# Reading a Binder Interface on CMP Deaminase

A tryptophan, with its broad ring and its hydrogen-bond donor, sat on a helical stretch of our target, a bacterial CMP deaminase. The site around it also took in strands and loops.

The target sequence: MLVSEKWDSRMMELARHVSGWSKDPSTKVGAVIARQDRTIESMGYNGFPRGVMDTIDRYANREEKYKLVVHAEANAILGARGSVEGMTLYCTLFPCCECAKLIIQSGIKEVVVPSMEKTERFYDSMKATEIMFREAGVKMRVVGQP

The starting design, a helical minibinder of 82 residues: NKPLEEELAIVIKMAKDIWDYQDKVQAARDAYFDAKEKENGELTEEEKAEKEAILEFLVSLFEIYMHLRTRQIQLEELLAQQ

This is the structural model for those sequences.
């Protein structure tokens, strides 16, 4: 196994650890932003904004959850101490198209996910993400693959 | 809830101190090895190994930080039940 593959797996494992902090009972997502030398810039998990009541009942109400939740990728980008230009985002879930917009605008140049398998439910969003990343020059890859 | 609040304050401070410490270590690592490369054009194999060992240390500090943040979240949940 290449040294770079070991560090990818370790970073994804850290992102999975972060996902466990999420209070969402059905969907737990974590993200870690790494500098080019593999040091950690920031992290994020999906959850309601700070100060917003995050009861289990609200997570169970799909319409309300969608209005209130902040995605892990967005929280990681917003939690960075400075610019994330040129950095790598590790996320435990394929980014939705809304997060893809934020990733591009932040200057992140590489996104690593555990799988690029598309689900029927989110197919259109995932296709939009792929189109935007290709056009914007954001490299997307599966953990452990070039 | 006094003991839980005291533990929470300690855990918050420890997490912040670990995060600040890893920042300082990263800055020192960058400065040291950048100077070596500028002086000599490239790092020796021994220096590359040292740079990698410090990276391993930095990631281990981050792992400790994550455990402290996990405890912080647990304590915040316990206090919210009061």
């Amino acid at each position: 196994m290449l040294v770079s593959e070991k560090w990818d797996s370790r970073m994804m494992e850290l992102a999975r650890h972060v996902s466990g902090w999420s209070k969402d009972p059905s969907t737990k997502v974590g993200a870690v932003i790494a500098r080019q030398d593999r040091t950690i810039e920031s992290m994020g998990y999906n959850g309601f904004p700070r100060g917003v009541m995050d009861t289990i009942d609200r997570y169970a109400n799909r319409e309300e959850k969608y209005k209130l939740v902040v995605h892990a990728e967005a929280n990681a980008i917003l939690g960075a101490r400075g610019s994330v230009e040129g950095m790598t985002l590790y996320c435990t879930l394929f980014p939705c198209c809304e997060c893809a917009k934020l990733i591009i605008q932040s200057g992140i140049k590489e996104v690593v996910v555990p799988s690029m398998e598309k689900t029927e439910r989110f197919y259109d969003s995932m296709k939009a993400t792929e189109i935007m990343f290709r056009e914007a020059g954001v490299k997307m890859r599966v953990v452990g693959q070039p | 809830n006094k003991p839980l609040e005291e533990e929470l304050a300690i855990v918050i401070k420890m997490a912040k101190d670990i995060w600040d410490y890893q920042d300082k270590v990263q800055a020192a690592r960058d400065a040291y090895f950048d100077a070596k490369e500028k002086e000599n054009g490239e790092l020796t194999e021994e220096e590359k190994a040292e740079k990698e060992a410090i990276l391993e240390f930095l990631v281990s500090l981050f792992e400790i930080y994550m455990h402290l943040r996990t405890r912080q979240i647990q304590l915040e949940e316990l206090l919210a039940q009061q």

Nothing here was measured: the structures were predicted, and every verdict on binding was inferred from them. Each step mutated the current lead and was compared with it.

## Along the binder's two helices

The starting design had no reliable placement on the target, so its residues had no assignable contacts. The first mutation was E77K, on helix 2. It ranked worse. The variant was also unplaced, so contacts could not explain the cost of reversing this charge.

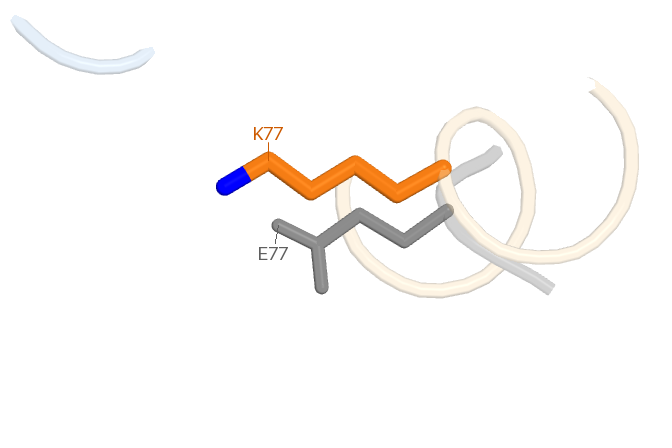
E77K, with the old binder laid onto the new pose, the old side chain gray and the new one orange; target residues, otherwise blue, were too distant to draw. The close-ups each come from a single predicted structure, whose polar contacts are dashed; the text follows the consensus of the predictions, so the two can differ.

Next, F62W enlarged an aromatic residue on helix 2 whose partners were unknown. The ranking held about level. The bigger ring did not settle the binder onto the target.

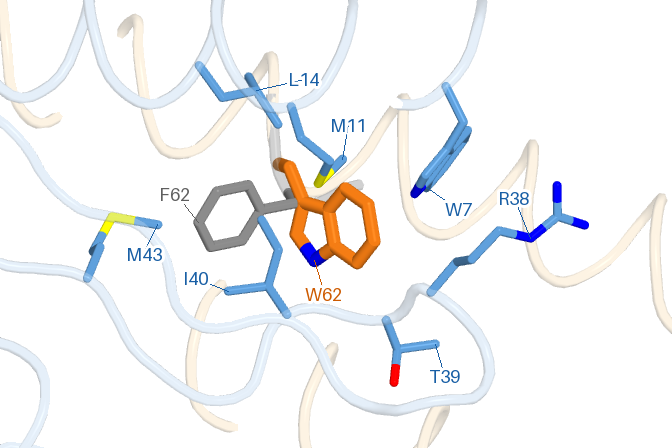
F62W amid target residues including Trp7, Leu14, Ile40 and Met43.

L58P put proline in place of a helix 2 leucine, again without known contacts. This variant ranked worse and remained unplaced. Proline lacks the backbone NH that a helix uses for hydrogen bonding, so it probably disturbed the fold.

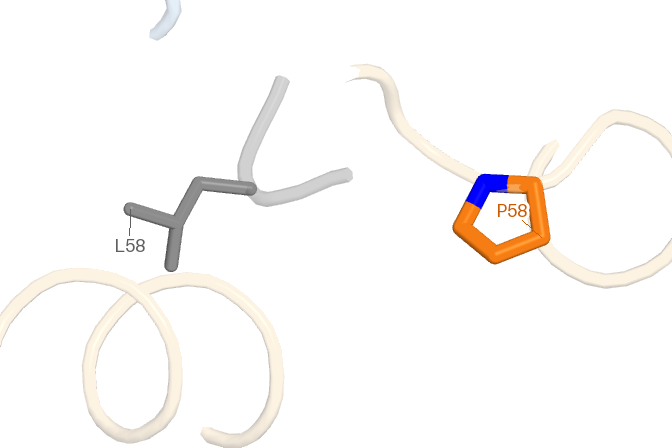
L58P, with the old binder laid onto the new pose and no target residue within drawing range.

One step paired R29K on helix 1 with R69K on helix 2, replacing two arginines with no assigned partners. The rank was essentially unchanged, and neither mutation was kept. Contacts did appear: binder Lys29 formed a salt bridge with target Asp37, and binder Lys69 lay against target Trp21. Both swaps preserved positive charge, perhaps explaining the tie.

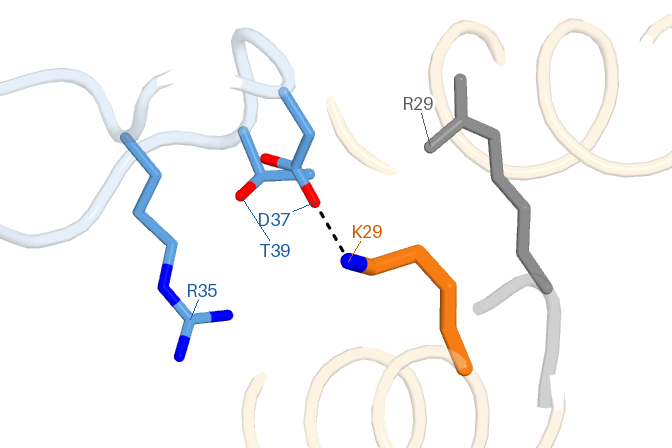
R29K beside target Arg35, Asp37 and Thr39.

E52I exchanged a helix 2 glutamate, its contacts undefined, for a branched hydrophobic residue. The design came out worse. No dependable interface emerged, though the lost charge may have mattered.

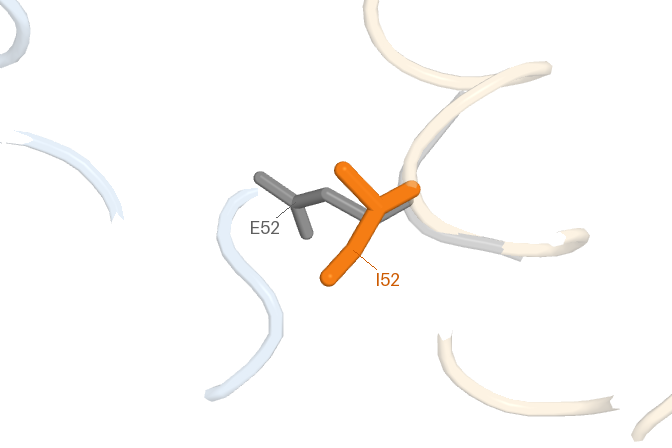
E52I, with the old binder laid onto the new pose and no target residue near enough to show.

On helix 1, A15K replaced a small alanine, also without known partners, with a long, charged lysine. It too ranked worse. The placement stayed uncertain, leaving no contacts to say why.

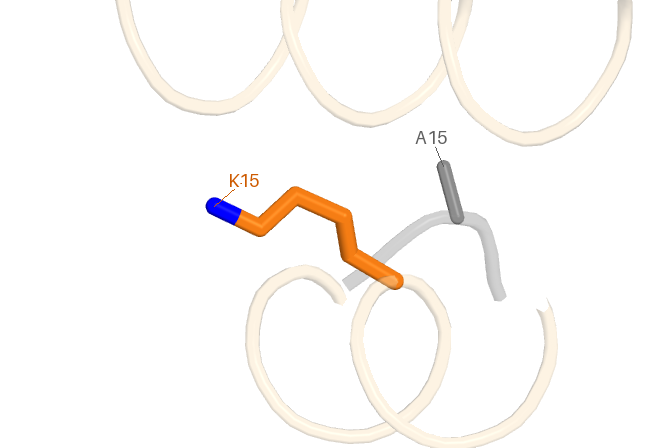
A15K, with no target residue close enough to draw.

E52K returned to the binder's Glu52 and reversed its charge. The result ranked worse than the current lead and gave no interface to inspect. As with isoleucine, removing the acid was a possible cause.

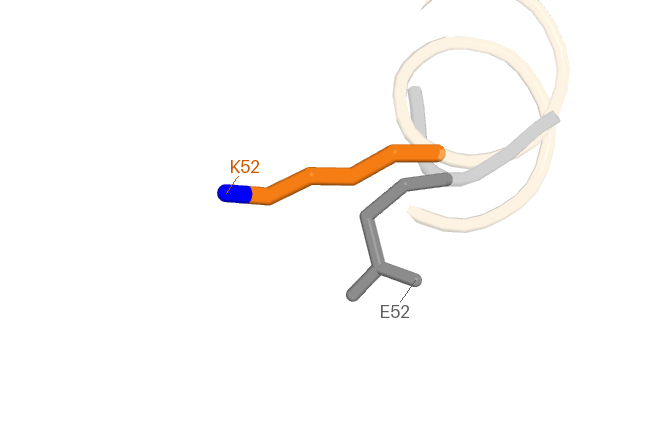
E52K, with the old binder laid onto the new pose and no target residue in range.

E52F offered the same position an aromatic ring. Again the ranking was worse and the placement unresolved. Branched, basic and aromatic replacements had all lost ground, suggesting that glutamate's charge or helix-forming tendency was useful here.

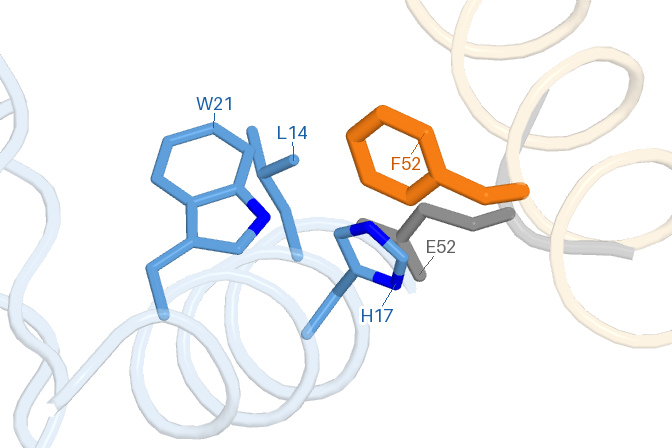
E52F, with the old binder laid onto the new pose, near target Leu14, His17 and Trp21.

V59F replaced a helix 2 valine that had no assignable contacts. This design ranked far better and became the current lead. Binder Phe59 rested against target Trp7, Arg10 and Leu14. Its ring probably reached a surface that valine was too short to cover, made of an indole, a leucine and the hydrocarbon stem of an arginine.

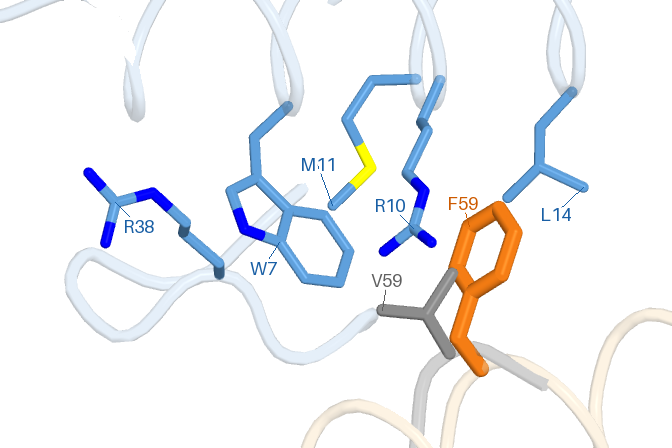
V59F among target Trp7, Arg10, Met11, Leu14 and Arg38.

## Where helix 2 met the target

With Phe59 carried forward, the next step combined L58P and R69M. Binder Leu58 had only grazed target Thr39, while binder Arg69 had leaned on target Trp21. Together the mutations ranked far worse, and the binder lost its defined position. Proline may have distorted the helix, and methionine removed a positive charge beside an aromatic ring, but their effects could not be separated.

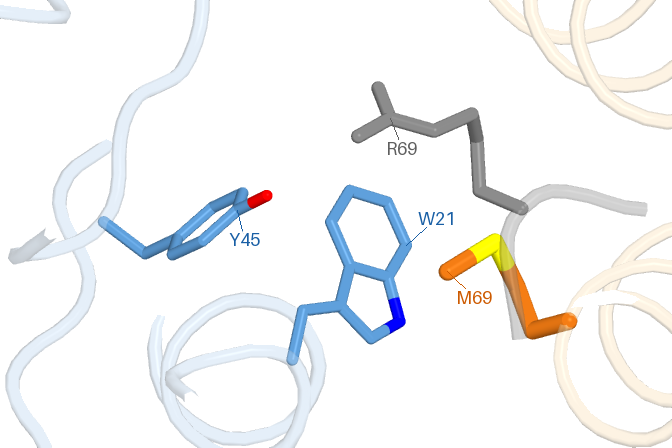
R69M, with the variant laid onto the earlier design's pose, near target Trp21 and Tyr45.

M66D changed a helix 2 methionine nestled among target Leu14, His17, Val18, Trp21 and Met43. The outcome was far worse, with no trustworthy placement left. A flexible, nonpolar chain likely suited this largely hydrophobic patch, whereas aspartate would have had to shed water and bury a charge.

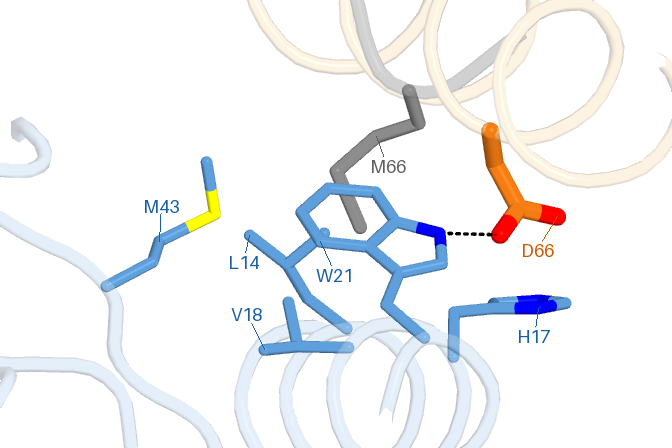
M66D surrounded by target Leu14, His17, Val18, Trp21 and Met43.

L58K put lysine where leucine had brushed target Thr39. It ranked about the same and was not retained. Lys58 packed against that threonine, which lost its hydrogen bond with binder Gln26 and its contact with binder Leu55. Apparently this peripheral position could accept a charged residue that still suited a helix.

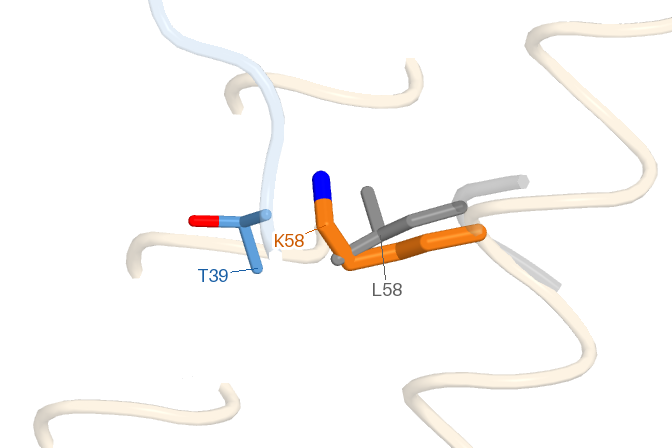
L58K next to target Thr39.

E63W and E77D came together, replacing two helix 2 glutamates that had made no consistent target contact. The pair ranked better and gave us a new current lead. Binder Trp63 lay across target Glu13, Leu14 and His17, and binder Asp77 formed a salt bridge with target Lys23, although binder Leu55 left target Thr39. The broader packing, the new charge pair or both could have supplied the gain.

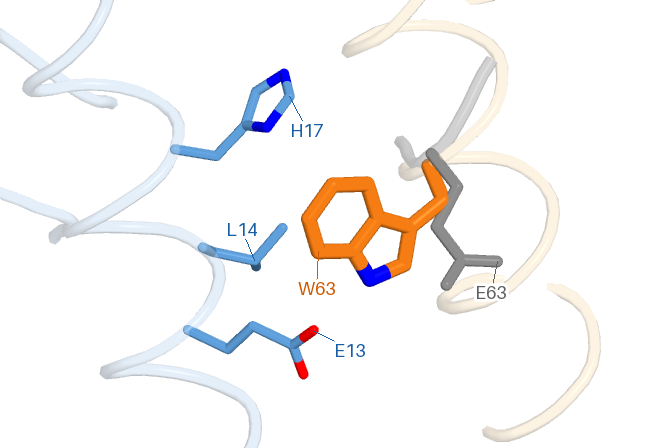
E63W against target Glu13, Leu14 and His17.

## Between the target's charged loops and its helical face

On helix 1, Q26K replaced a glutamine that had hydrogen-bonded to target Arg35 and Thr39 and packed against the latter. The variant ranked better and took over as the current lead. Lys26 touched both residues and added a salt bridge to target Asp37. Elsewhere, binder Trp19 met target Glu41, and binder Asp20 paired with target Arg81. These gains seemed to outweigh placing lysine near the positive Arg35.

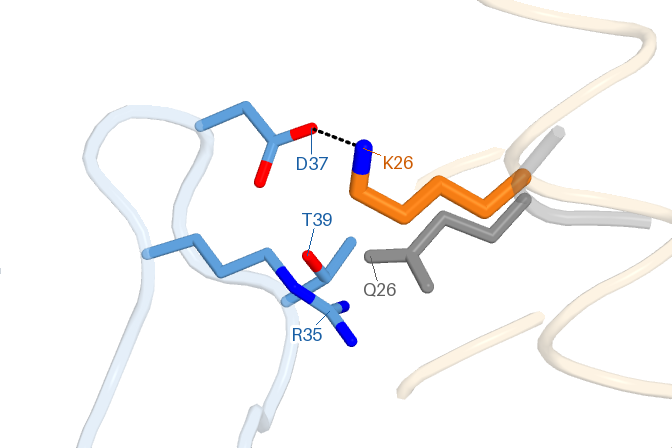
Q26K beside target Arg35, Asp37 and Thr39.

F59E swapped the ring lying on target Trp7, Arg10 and Leu14 for an acid. That ranked worse. Binder Glu59 still touched Trp7 and Arg10, even forming a salt bridge with the arginine, and binder Glu52 and Glu56 picked up contacts with Trp7. However, position 59 no longer reached Leu14, and the links just gained by binder Trp19 and Asp20 disappeared. Hydrophobic coverage appeared to be worth more here than a charge pair.

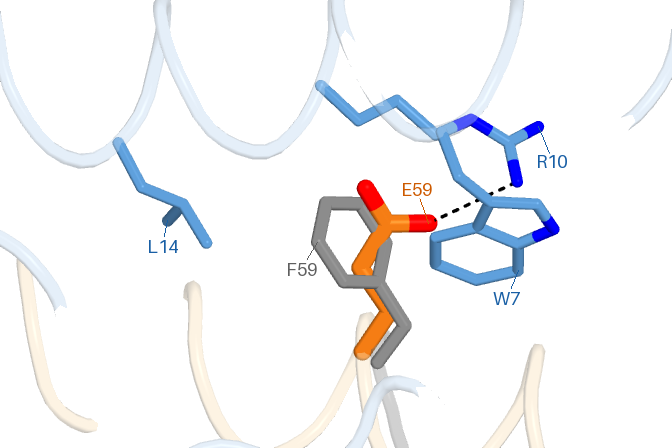
F59E with target Trp7, Arg10 and Leu14.

L58G removed the side chain that had lightly touched target Thr39. The design fared worse. Gly58 made no lasting contact, binder Met66 lost target Val18, and binder Thr70 lost its hydrogen bond to target His17, though binder Asp23 gained a salt bridge to target Arg35. Flexible glycine probably loosened helix 2, a reading consistent with proline's penalty and the tolerance of lysine.

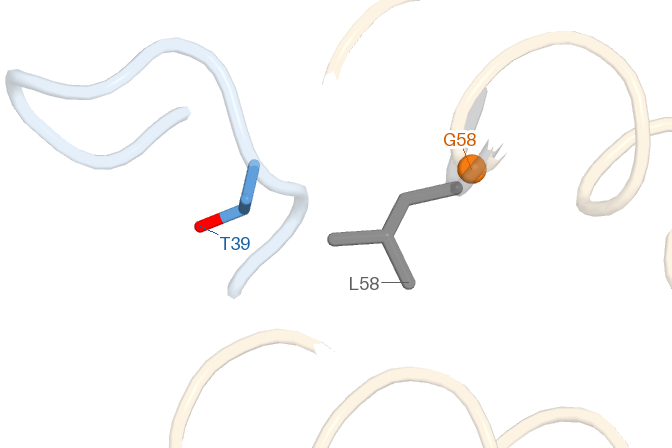
L58G near target Thr39.

K26E reversed the charge of the binder lysine that had paired with target Asp37 and rested on Arg35 and Thr39. A worse ranking followed. Glu26 kept the Thr39 contact and formed salt bridges with target Arg35 and Arg81, but the Asp37 pairing was gone. Binder Trp19 also lost target Glu41, and binder Asp20 lost Arg81. The new acid may have competed for that arginine, disrupting a more favorable network.

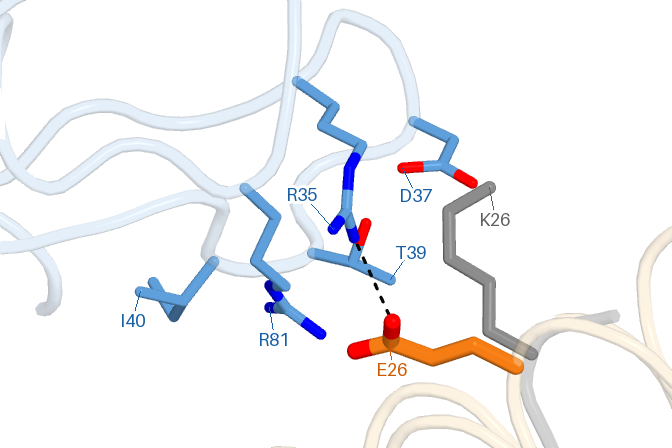
K26E among target Arg35, Asp37, Thr39, Ile40 and Arg81.

R29K, now on its own, altered the helix 1 arginine that had formed a salt bridge with target Asp37. The ranking scarcely moved, so the current lead stayed. Lys29 kept that bridge, and binder Glu52 gained one with target Lys6. Either positive side chain seemed adequate at position 29.

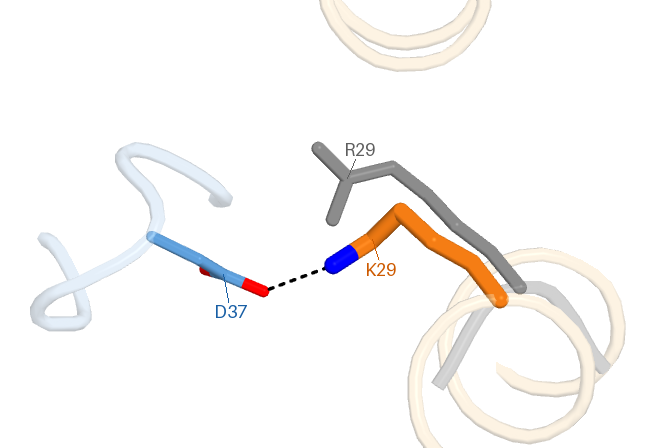
R29K facing target Asp37.

## The interface as a whole

The best design carried Q26K, V59F, E63W and E77D. It ranked far better than the start, and its interface was predicted with confidence.

Its sequence: NKPLEEELAIVIKMAKDIWDYQDKVKAARDAYFDAKEKENGELTEEEKAEKEAILEFLFSLFWIYMHLRTRQIQLEDLLAQQ

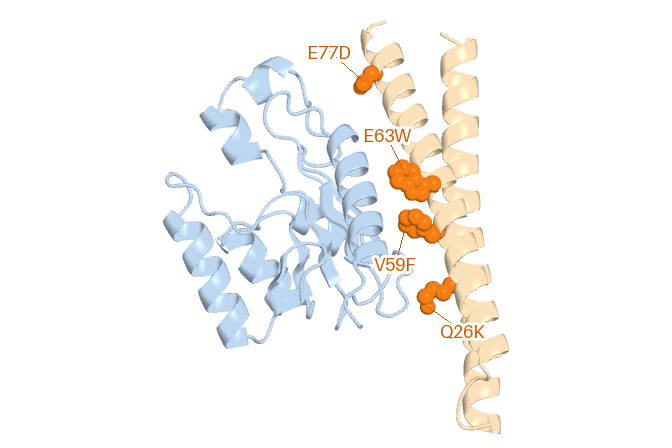
The whole final complex, with the target pale blue, the binder pale orange and side chains that differ from the start as orange spheres.

So what did this target want? Above all, the predictions favored large, nonpolar side chains along binder helix 2: Phe59 against target Trp7, Arg10 and Leu14, and Met66 in the patch between target Leu14 and Trp21. Binder Phe62, Trp63 and Tyr65 extended that surface, while binder Arg69, Thr70 and Ile73 gathered around target Trp21, the threonine through a hydrogen bond.

Around this core, they favored matched charges: lysine at binder position 26 and either arginine or lysine at 29, both facing target Asp37. In the final model, binder Asp20 and Asp23 paired with target Arg81, binder Glu56 with target Lys6 and Arg10, and binder Asp77 with target Lys23. The support for Trp63 and Asp77 applied only to the pair.

The predictions argued against acids at binder positions 26, 59 and 66 and against proline or glycine at 58. With less structural evidence, they also disfavored replacing Glu52 or putting lysine at 15 or 77. The preferred binder kept its helix intact and the target's hydrophobic face covered, with salt bridges around the edge.